# Changing a minibinder against a bZIP transcription factor

The target, a bZIP transcription factor from the Terrabacteria group: MITDDLGKSLHDKATRGEVLSDAEQAQLEQWYARQDLQESTMLELAAPTETLTKLREQVDGALAELLAVTQSIQELAAENEVLRNELVVLRRQLTPFLTSQSV

The starting 72-residue minibinder: SREAERRFRQFLKAFEYDHRRAARRVIAFARRNPGDPEARRYADEALDLLISGYELVQNAYARYLEEERLRQ

Backbone model:
């Protein structure tokens, strides 16, 4: 059984474009399935500990991670001008949304 | 190139996980704020960004695979 710390670490490696072994990838996919089930159940039961502010912060954080991942795909595709332009547009679409989070 | 394809496949699975996790939270946020037009607008805008971002990443991946194939 994979721990949450290991799952997060393997996920971070994958989003940085680092290669995972077949065993590591299998562990990560099991962790994804566990996370998906746990979160879907918790959100459907309207868990009493979650507030609207916390949910908004979680959405904003997930969108920030997607921006970082978009930058990673630009690095992996390095010389494709069309690809880079599409990623720049995505980053510009996300940036104004994310900057509205400033205190 | 097999290594590069593996890197992109693993990266895409990680991106898809982040994407569906964000989508679930946006949907939950909307469901907990029924009838609130500001919450509805926020959720709609976030979902539009998620859909657009997903399409751009998928297009980028398809272009990368095609260029990698042509280099071989």
């Amino acid at each position: 059984m994979i721990t949450d710390d290991l799952g997060k670490s393997l996920h971070d490696k994958a989003t940085r474009g680092e290669v995972l072994s077949d065993a590591e990838q299998a562990q990560l996919e099991q962790w994804y399935a566990r996370q998906d089930l746990q979160e879907s159940t918790m959100l459907e039961l309207a868990a009493p500990t979650e507030t609207l502010t916390k949910l908004r912060e979680q959405v904003d954080g997930a969108l920030a991670e997607l921006l970082a991942v978009t930058q990673s795909i630009q690095e992996l595709a390095a010389e494709n001008e069309v690809l880079r332009n599409e990623l720049v547009v995505l980053r510009r679409q996300l940036t104004p949304f994310l900057t509205s989070q400033s205190v | 190139s097999r290594e590069a394809e593996r890197r992109f496949r693993q990266f895409l699975k990680a991106f898809e996980y982040d994407h569906r996790r964000a989508a679930r939270r946006v949907i939950a946020f909307a469901r907990r704020n029924p009838g609130d037009p500001e919450a509805r607008r926020y959720a709609d805008e976030a979902l539009d960004l998620l859909i657009s971002g997903y399409e751009l990443v998928q297009n980028a991946y398809a272009r990368y695979l095609e260029e990698e194939r042509l280099r071989q």

All structures here are computed rather than measured, as is every judgment that binding rises, falls or holds.

## V26W and R32I

Set against the starting design, our first template, this mutant is predicted to bind less well. On binder helix 1, V26 rests against target V59, which tryptophan only grazes, while I32 keeps the arginine's contact with target L55 but loses A46. The pose shifts, perhaps because the indole is too bulky.

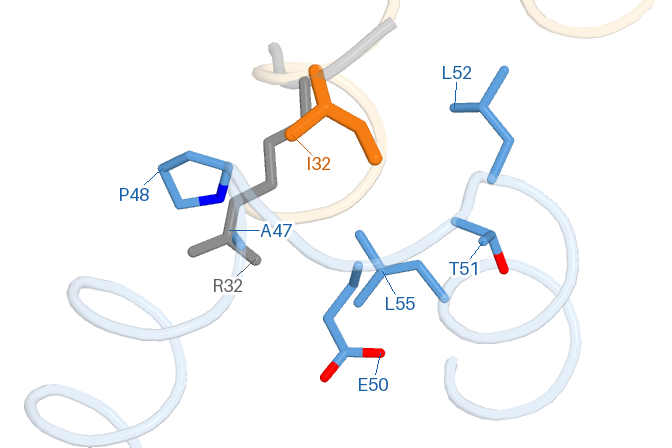
R32I near target T51, L52 and L55, with the old binder laid onto the new pose, the old side chain gray, the new orange and target residues blue. Here and below, any dashes link polar atoms that lie close in one sampled model; only those that persist from model to model count as bonds in the text.

## Y17R and L49R

The predicted outcome is a large loss of binding. Binder Y17 lies against target H11, W31, Y32 and Q35, and L49, on helix 2, against target Q93, L94 and F97. With two arginines, no reliable pose emerges. Charge probably suits these partly aromatic surfaces poorly.

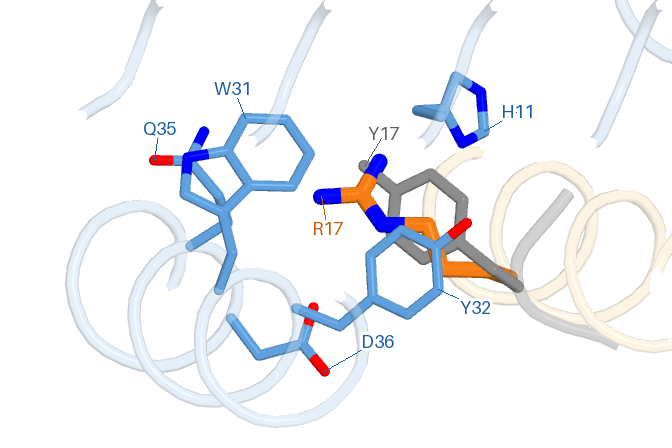
Y17R beside target H11, W31, Y32 and Q35.

## K13Y and R24K

Bearing these changes, the binder is expected to bind less strongly. Y13 still touches target E29 but cannot form the lysine's salt bridge. R24 bridges both target D36 and E39, whereas K24 holds only D36, suggesting that this acidic patch suits the broader guanidinium group.

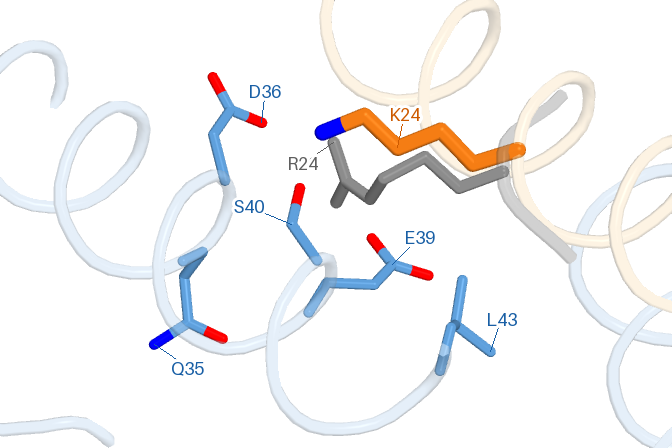
R24K beside target D36, E39 and S40.

## R7K, F8E and R20G

In the model, this mutant seems to bind far less strongly than the template, and its placement is uncertain. F8E puts a carboxylate where a ring covered target I73 and L76, and R20G removes a salt bridge to target D36 while probably loosening the helix. R7K, beside target G17 and V19, looks milder, but the effects cannot be separated.

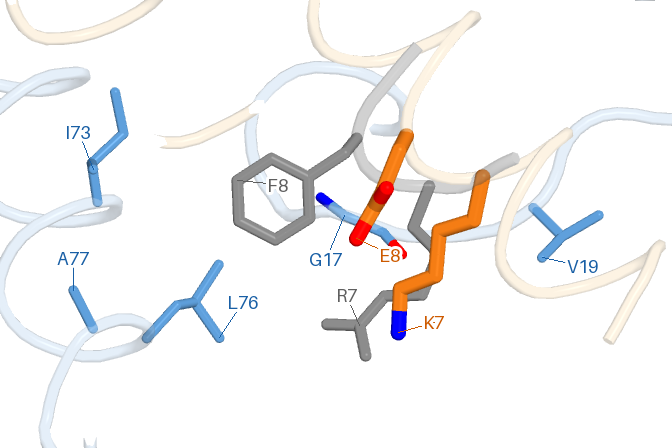
R7K and F8E with target G17, V19, I73 and L76.

## R31H and R63D

Predicted binding is likely on par with the template, which stays as it is. Binder position 31 makes no lasting contact with either side chain. R63 only brushes target N80, and although D63 settles against target N80 and L83, that brings no evident benefit.

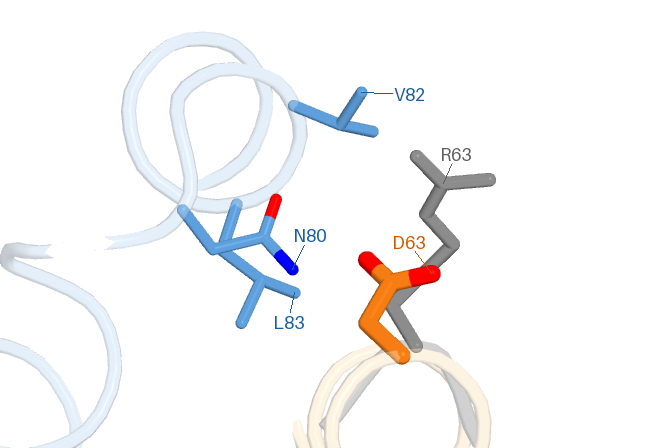
R63D near target N80 and L83.

## D18L and E67A

Compared with the template, this mutant has superior computed binding. D18 hydrogen-bonds to target H11 but sits close to the like charge of target E65. Leucine, similar in shape and uncharged, fits against target H11, E65, L66 and V69. Trading repulsion for packing plausibly outweighs the losses, which include the hydrogen bond from binder E67 to target N80. Both changes enter the template.

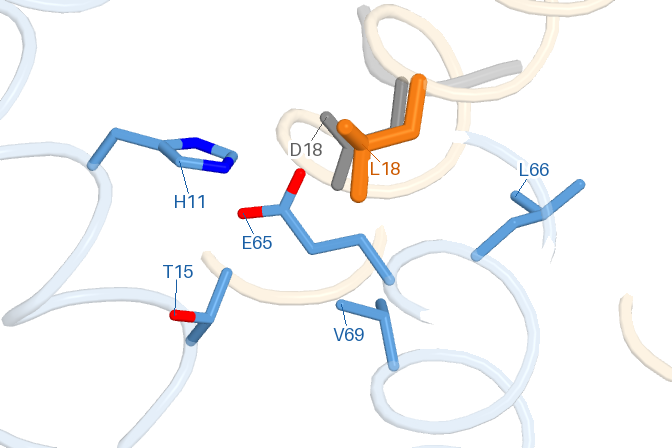
D18L among target H11, E65, L66 and V69.

## R21N and R63W

The result is a large drop in predicted binding. N21 replaces a salt bridge to target E39 with a neutral hydrogen bond, and W63 gives up the arginine's glancing contacts with target Q74, A77 and E81. Removing two positive charges near acidic residues may be the cost.

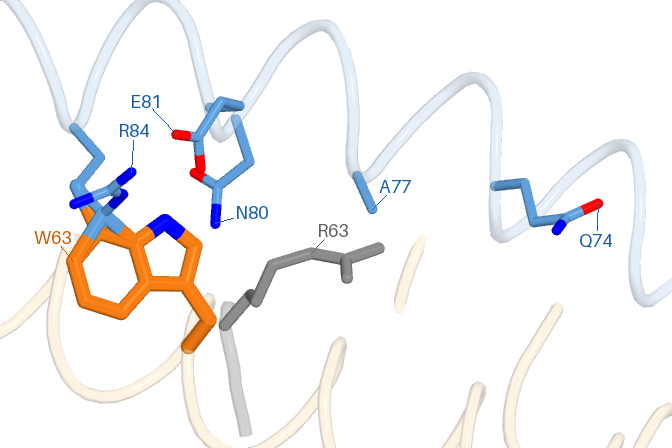
R63W near target Q74, A77 and E81.

## Y17R and E66D

With this pair, the binder is predicted to bind far more weakly and cannot be placed reliably. Binder E66 has no stable contact to lose, so suspicion falls on removing the Y17 ring from target W31, Y32 and Q35.

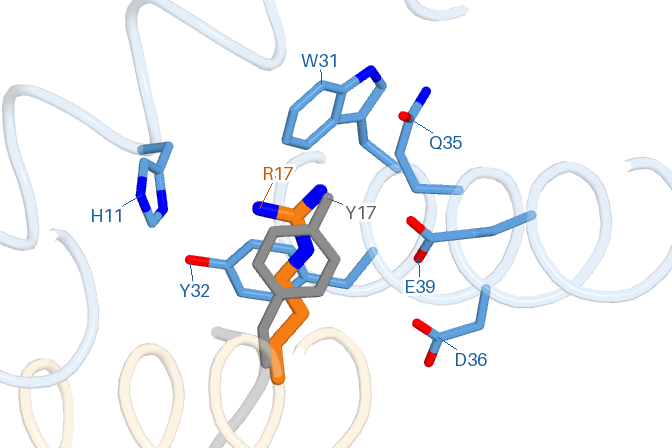
Y17R with target W31, Y32 and Q35.

## Q10M and R25N

Modelled binding appears far weaker than the template's. The Q10 amide hydrogen-bonds to the backbone of target E18 and L20; methionine keeps the nearby packing but cannot replace those bonds. The shorter N25 touches target V59, giving up the arginine's salt bridge to target E39 and hydrogen bond to Q58. Either polar loss could matter.

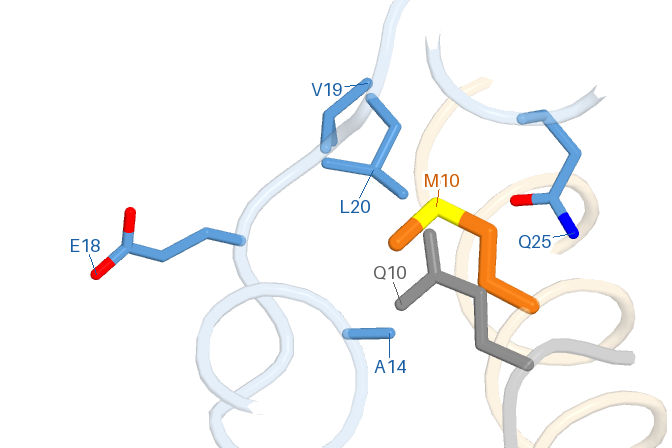
Q10M beside target E18, V19 and L20.

## A28G, Y42R and V57Q

The prediction is that binding is likely much looser. Y42 lies against target R56 and V59 and hydrogen-bonds to D60 and the R56 backbone, while arginine offers only a salt bridge to D60. Polar Q57 largely loses the valine's packing against target T70 and I73. G28 still skims target L43 but may destabilize helix 1.

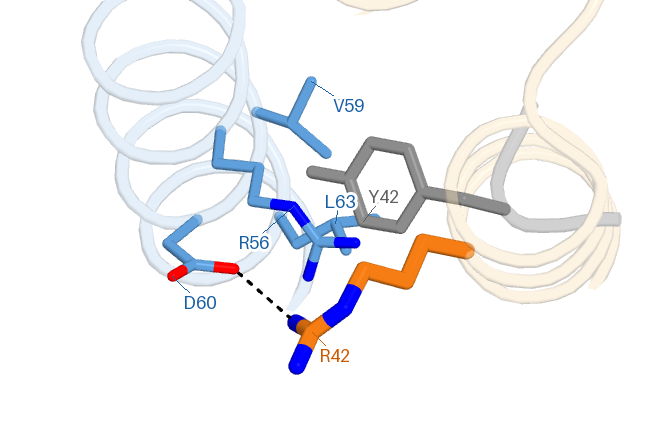
Y42R beside target R56, V59 and D60.

## Y17R, F29L and L70F

Against the template, computed binding is far inferior. Binder F29 normally meets target L52, and L70 meets target R84, but the mutant has no trustworthy pose to compare. Every mutant carrying Y17R has behaved this way, which implicates the lost ring beside target Y32 without isolating it.

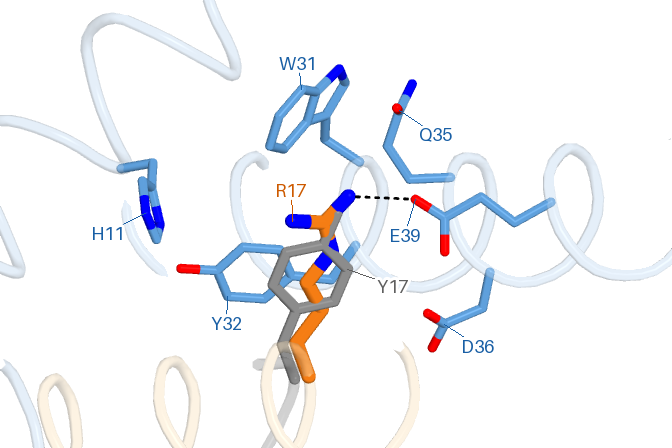
Y17R near target W31, Y32, Q35 and D36.

## V26E, A46F and R71E

The computed outcome is a severe loss of binding, with no dependable pose. V26E puts charge where valine meets target V59, and A46F may crowd target V59 and L63, which alanine just reaches. R71E reverses a charge in light contact with target N80, L83 and L87. Any of them could contribute.

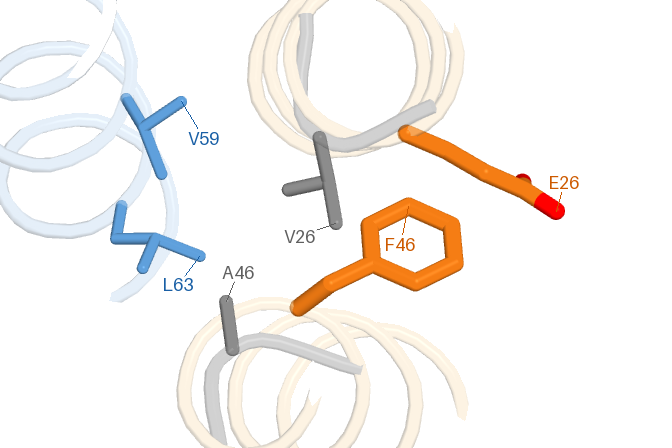
A46F and V26E near target V59 and L63, with the mutant laid onto the earlier design's pose.

## R21S, Y42E and L49S

Carrying these changes, the binder is expected to bind much less strongly. E42 gains a salt bridge to target R56 but loses the tyrosine's packing and hydrogen bonds, so neither charge seems to replace that ring. S21 reduces the salt bridge with target E39 to a hydrogen bond, and S49 loses a faint contact with target L63.

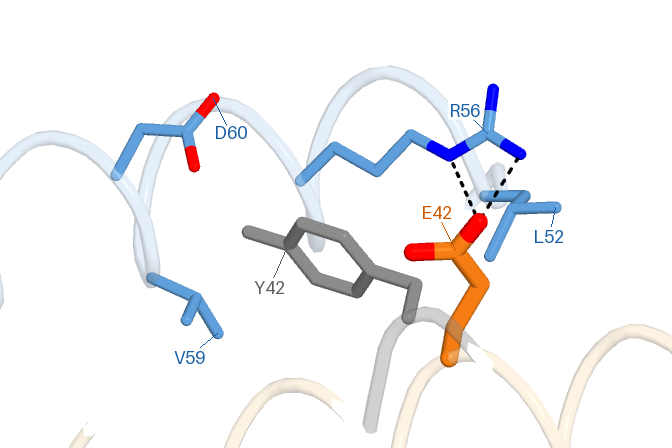
Y42E beside target R56, V59 and D60.

## F11L and G53M

This mutant seems, by prediction, to bind more strongly than the template. L11 keeps the phenylalanine's contacts with target T15, S72 and I73, though not G17 or L76. Where G53 scarcely reaches target T70, methionine extends across L66, L67 and T70. Filling that largely nonpolar gap is an attractive explanation, though the changes are only tested together. Both are carried forward.

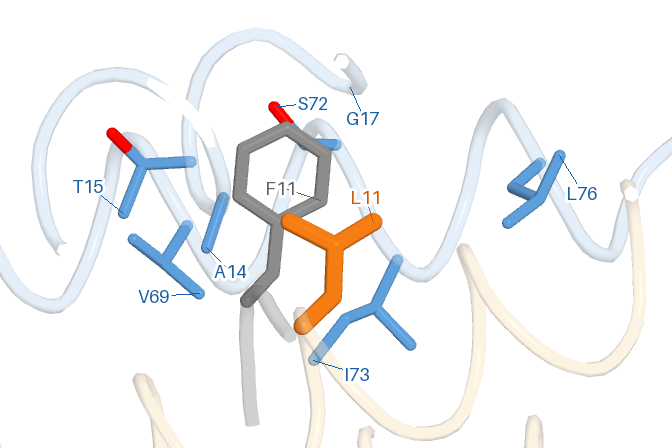
F11L among target T15, S72, I73 and L76.

## R7M, N33G and R63A

Binding is likely far looser in the model. M7 loses the arginine's hydrogen bond to the target G17 backbone and its packing against V19 and L76. In the binder's loop, G33 lets go of target L52, while A63 loses target L83 and a salt bridge to E86. The pose shifts, and binder F8 leaves target I73 and L76.

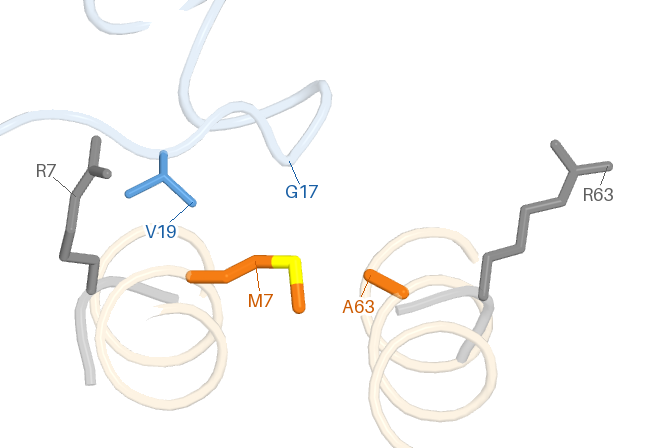
R7M and R63A, with target G17 and V19 drawn and the old binder laid onto the new pose.

## D36S, Y64F and R71S

Set beside the template, this mutant has better predicted binding. None of the three original residues holds a steady contact. Now F64 rests on target N80, and S71 hydrogen-bonds to target R84, with a backbone hydrogen bond to R91. Removing an arginine near those basic residues may also ease repulsion. Binder S36, in the loop, stays out of contact. All three join the template.

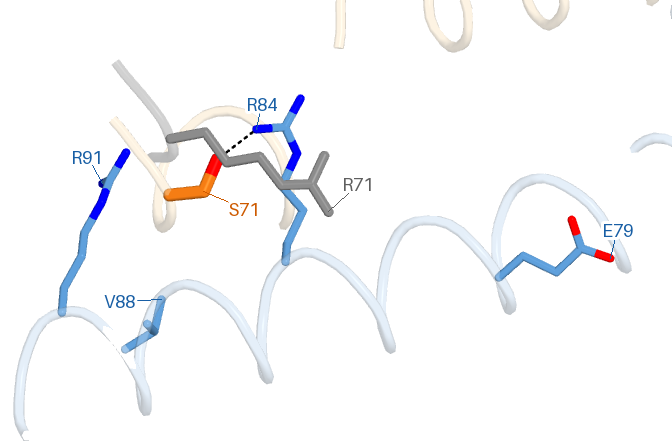
R71S near target R84, V88 and R91.

## L12V, F29L and S71V

The outcome is a large loss of modelled binding. V71 still touches target R84 but lacks the serine hydroxyl, and the hydrogen bonds to target R84 and R91 both disappear. L29 retains target L52, L55 and R56, and position 12 still grazes target I73. The contacts do not fully explain so large a drop.

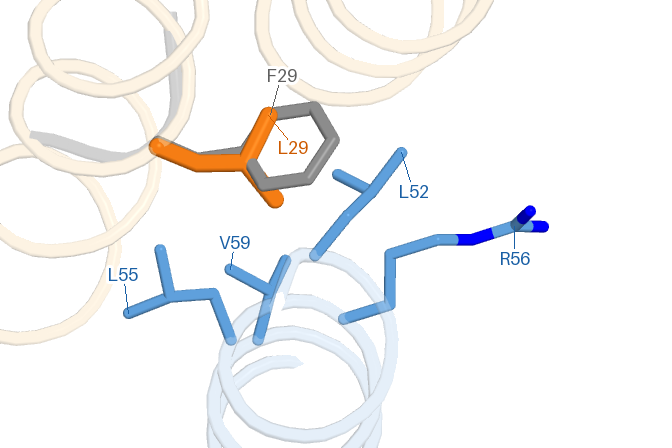
F29L beside target L52, L55 and R56.

## Y17H, A60N and Q72D

With these changes, the binder is predicted to bind less strongly. H17 keeps a ring against target Y32 and Q35 and adds a hydrogen bond to target D36. N60 sits more firmly on target Q74 and A77, and D72 gains a backbone hydrogen bond with target R91. These apparent gains leave the result unexplained.

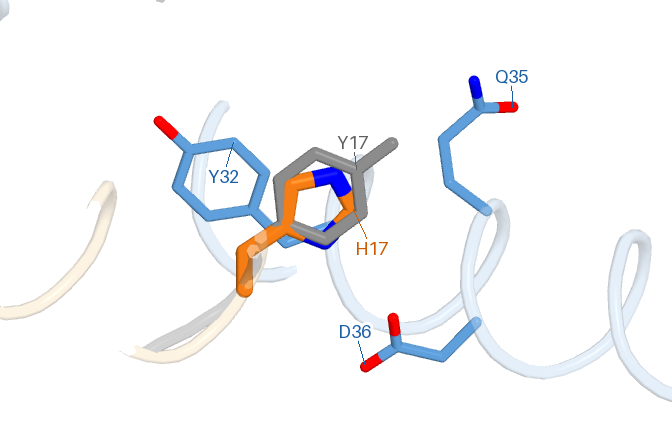
Y17H beside target Y32, Q35 and D36.

## V26I and E68Q

Computed binding seems about as strong as the template's, and neither change is kept. Isoleucine meets target V59 just as valine does. Q68 preserves the hydrogen bond to target N80 and swaps the salt bridge with target R84 for a hydrogen bond, suggesting that charge is dispensable here.

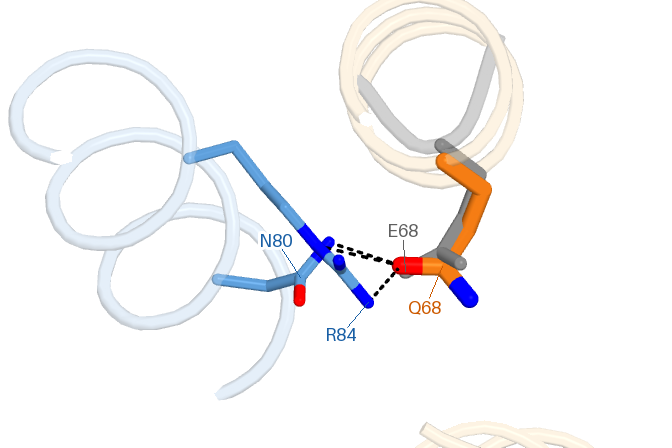
E68Q beside target N80 and R84.

## The final design

The best design carries F11L, D18L, D36S, G53M, Y64F, E67A and R71S. It is predicted to bind far better than the start, with a confidently modelled interface.

Its sequence: SREAERRFRQLLKAFEYLHRRAARRVIAFARRNPGSPEARRYADEALDLLISMYELVQNAYARFLEAERLSQ

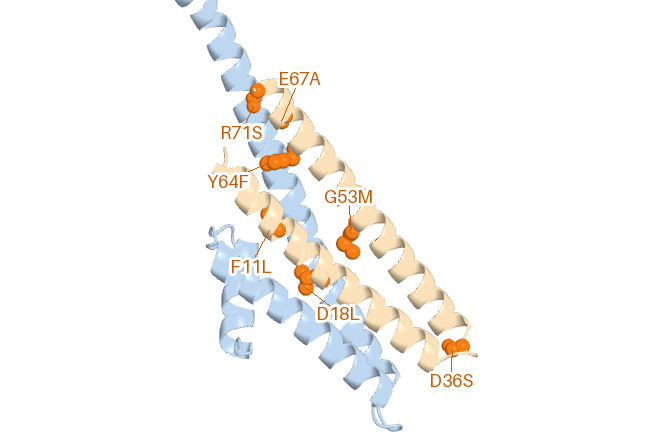
The final complex, with the target pale blue, the binder pale orange and side chains that differ from the start as orange spheres.

## What this target wants

Because the changes come in groups, preferences at single positions are inferences. The predictions favor nonpolar binder side chains along the target helix from L52 to L76: F8, L11, F15, L18, F29, M53 and V57, with valine or isoleucine at 26. They also favor tyrosine at binder positions 17 and 42, against target Y32 and V59 respectively.

Around that core, they favor arginines at binder positions 20, 21, 24 and 25, facing target D36, E39 and E65. Binder R7 and Q10 supply hydrogen bonds to the backbone of the target's G17–L20 loop, while glutamate or glutamine at 68 and serine at 71 engage target R84.

The predictions argue against charge at binder positions 8, 17, 18, 26 and 42, great bulk at 26, and changes that strip away hydrogen bonds to the target's loop or salt bridges to its acidic patch.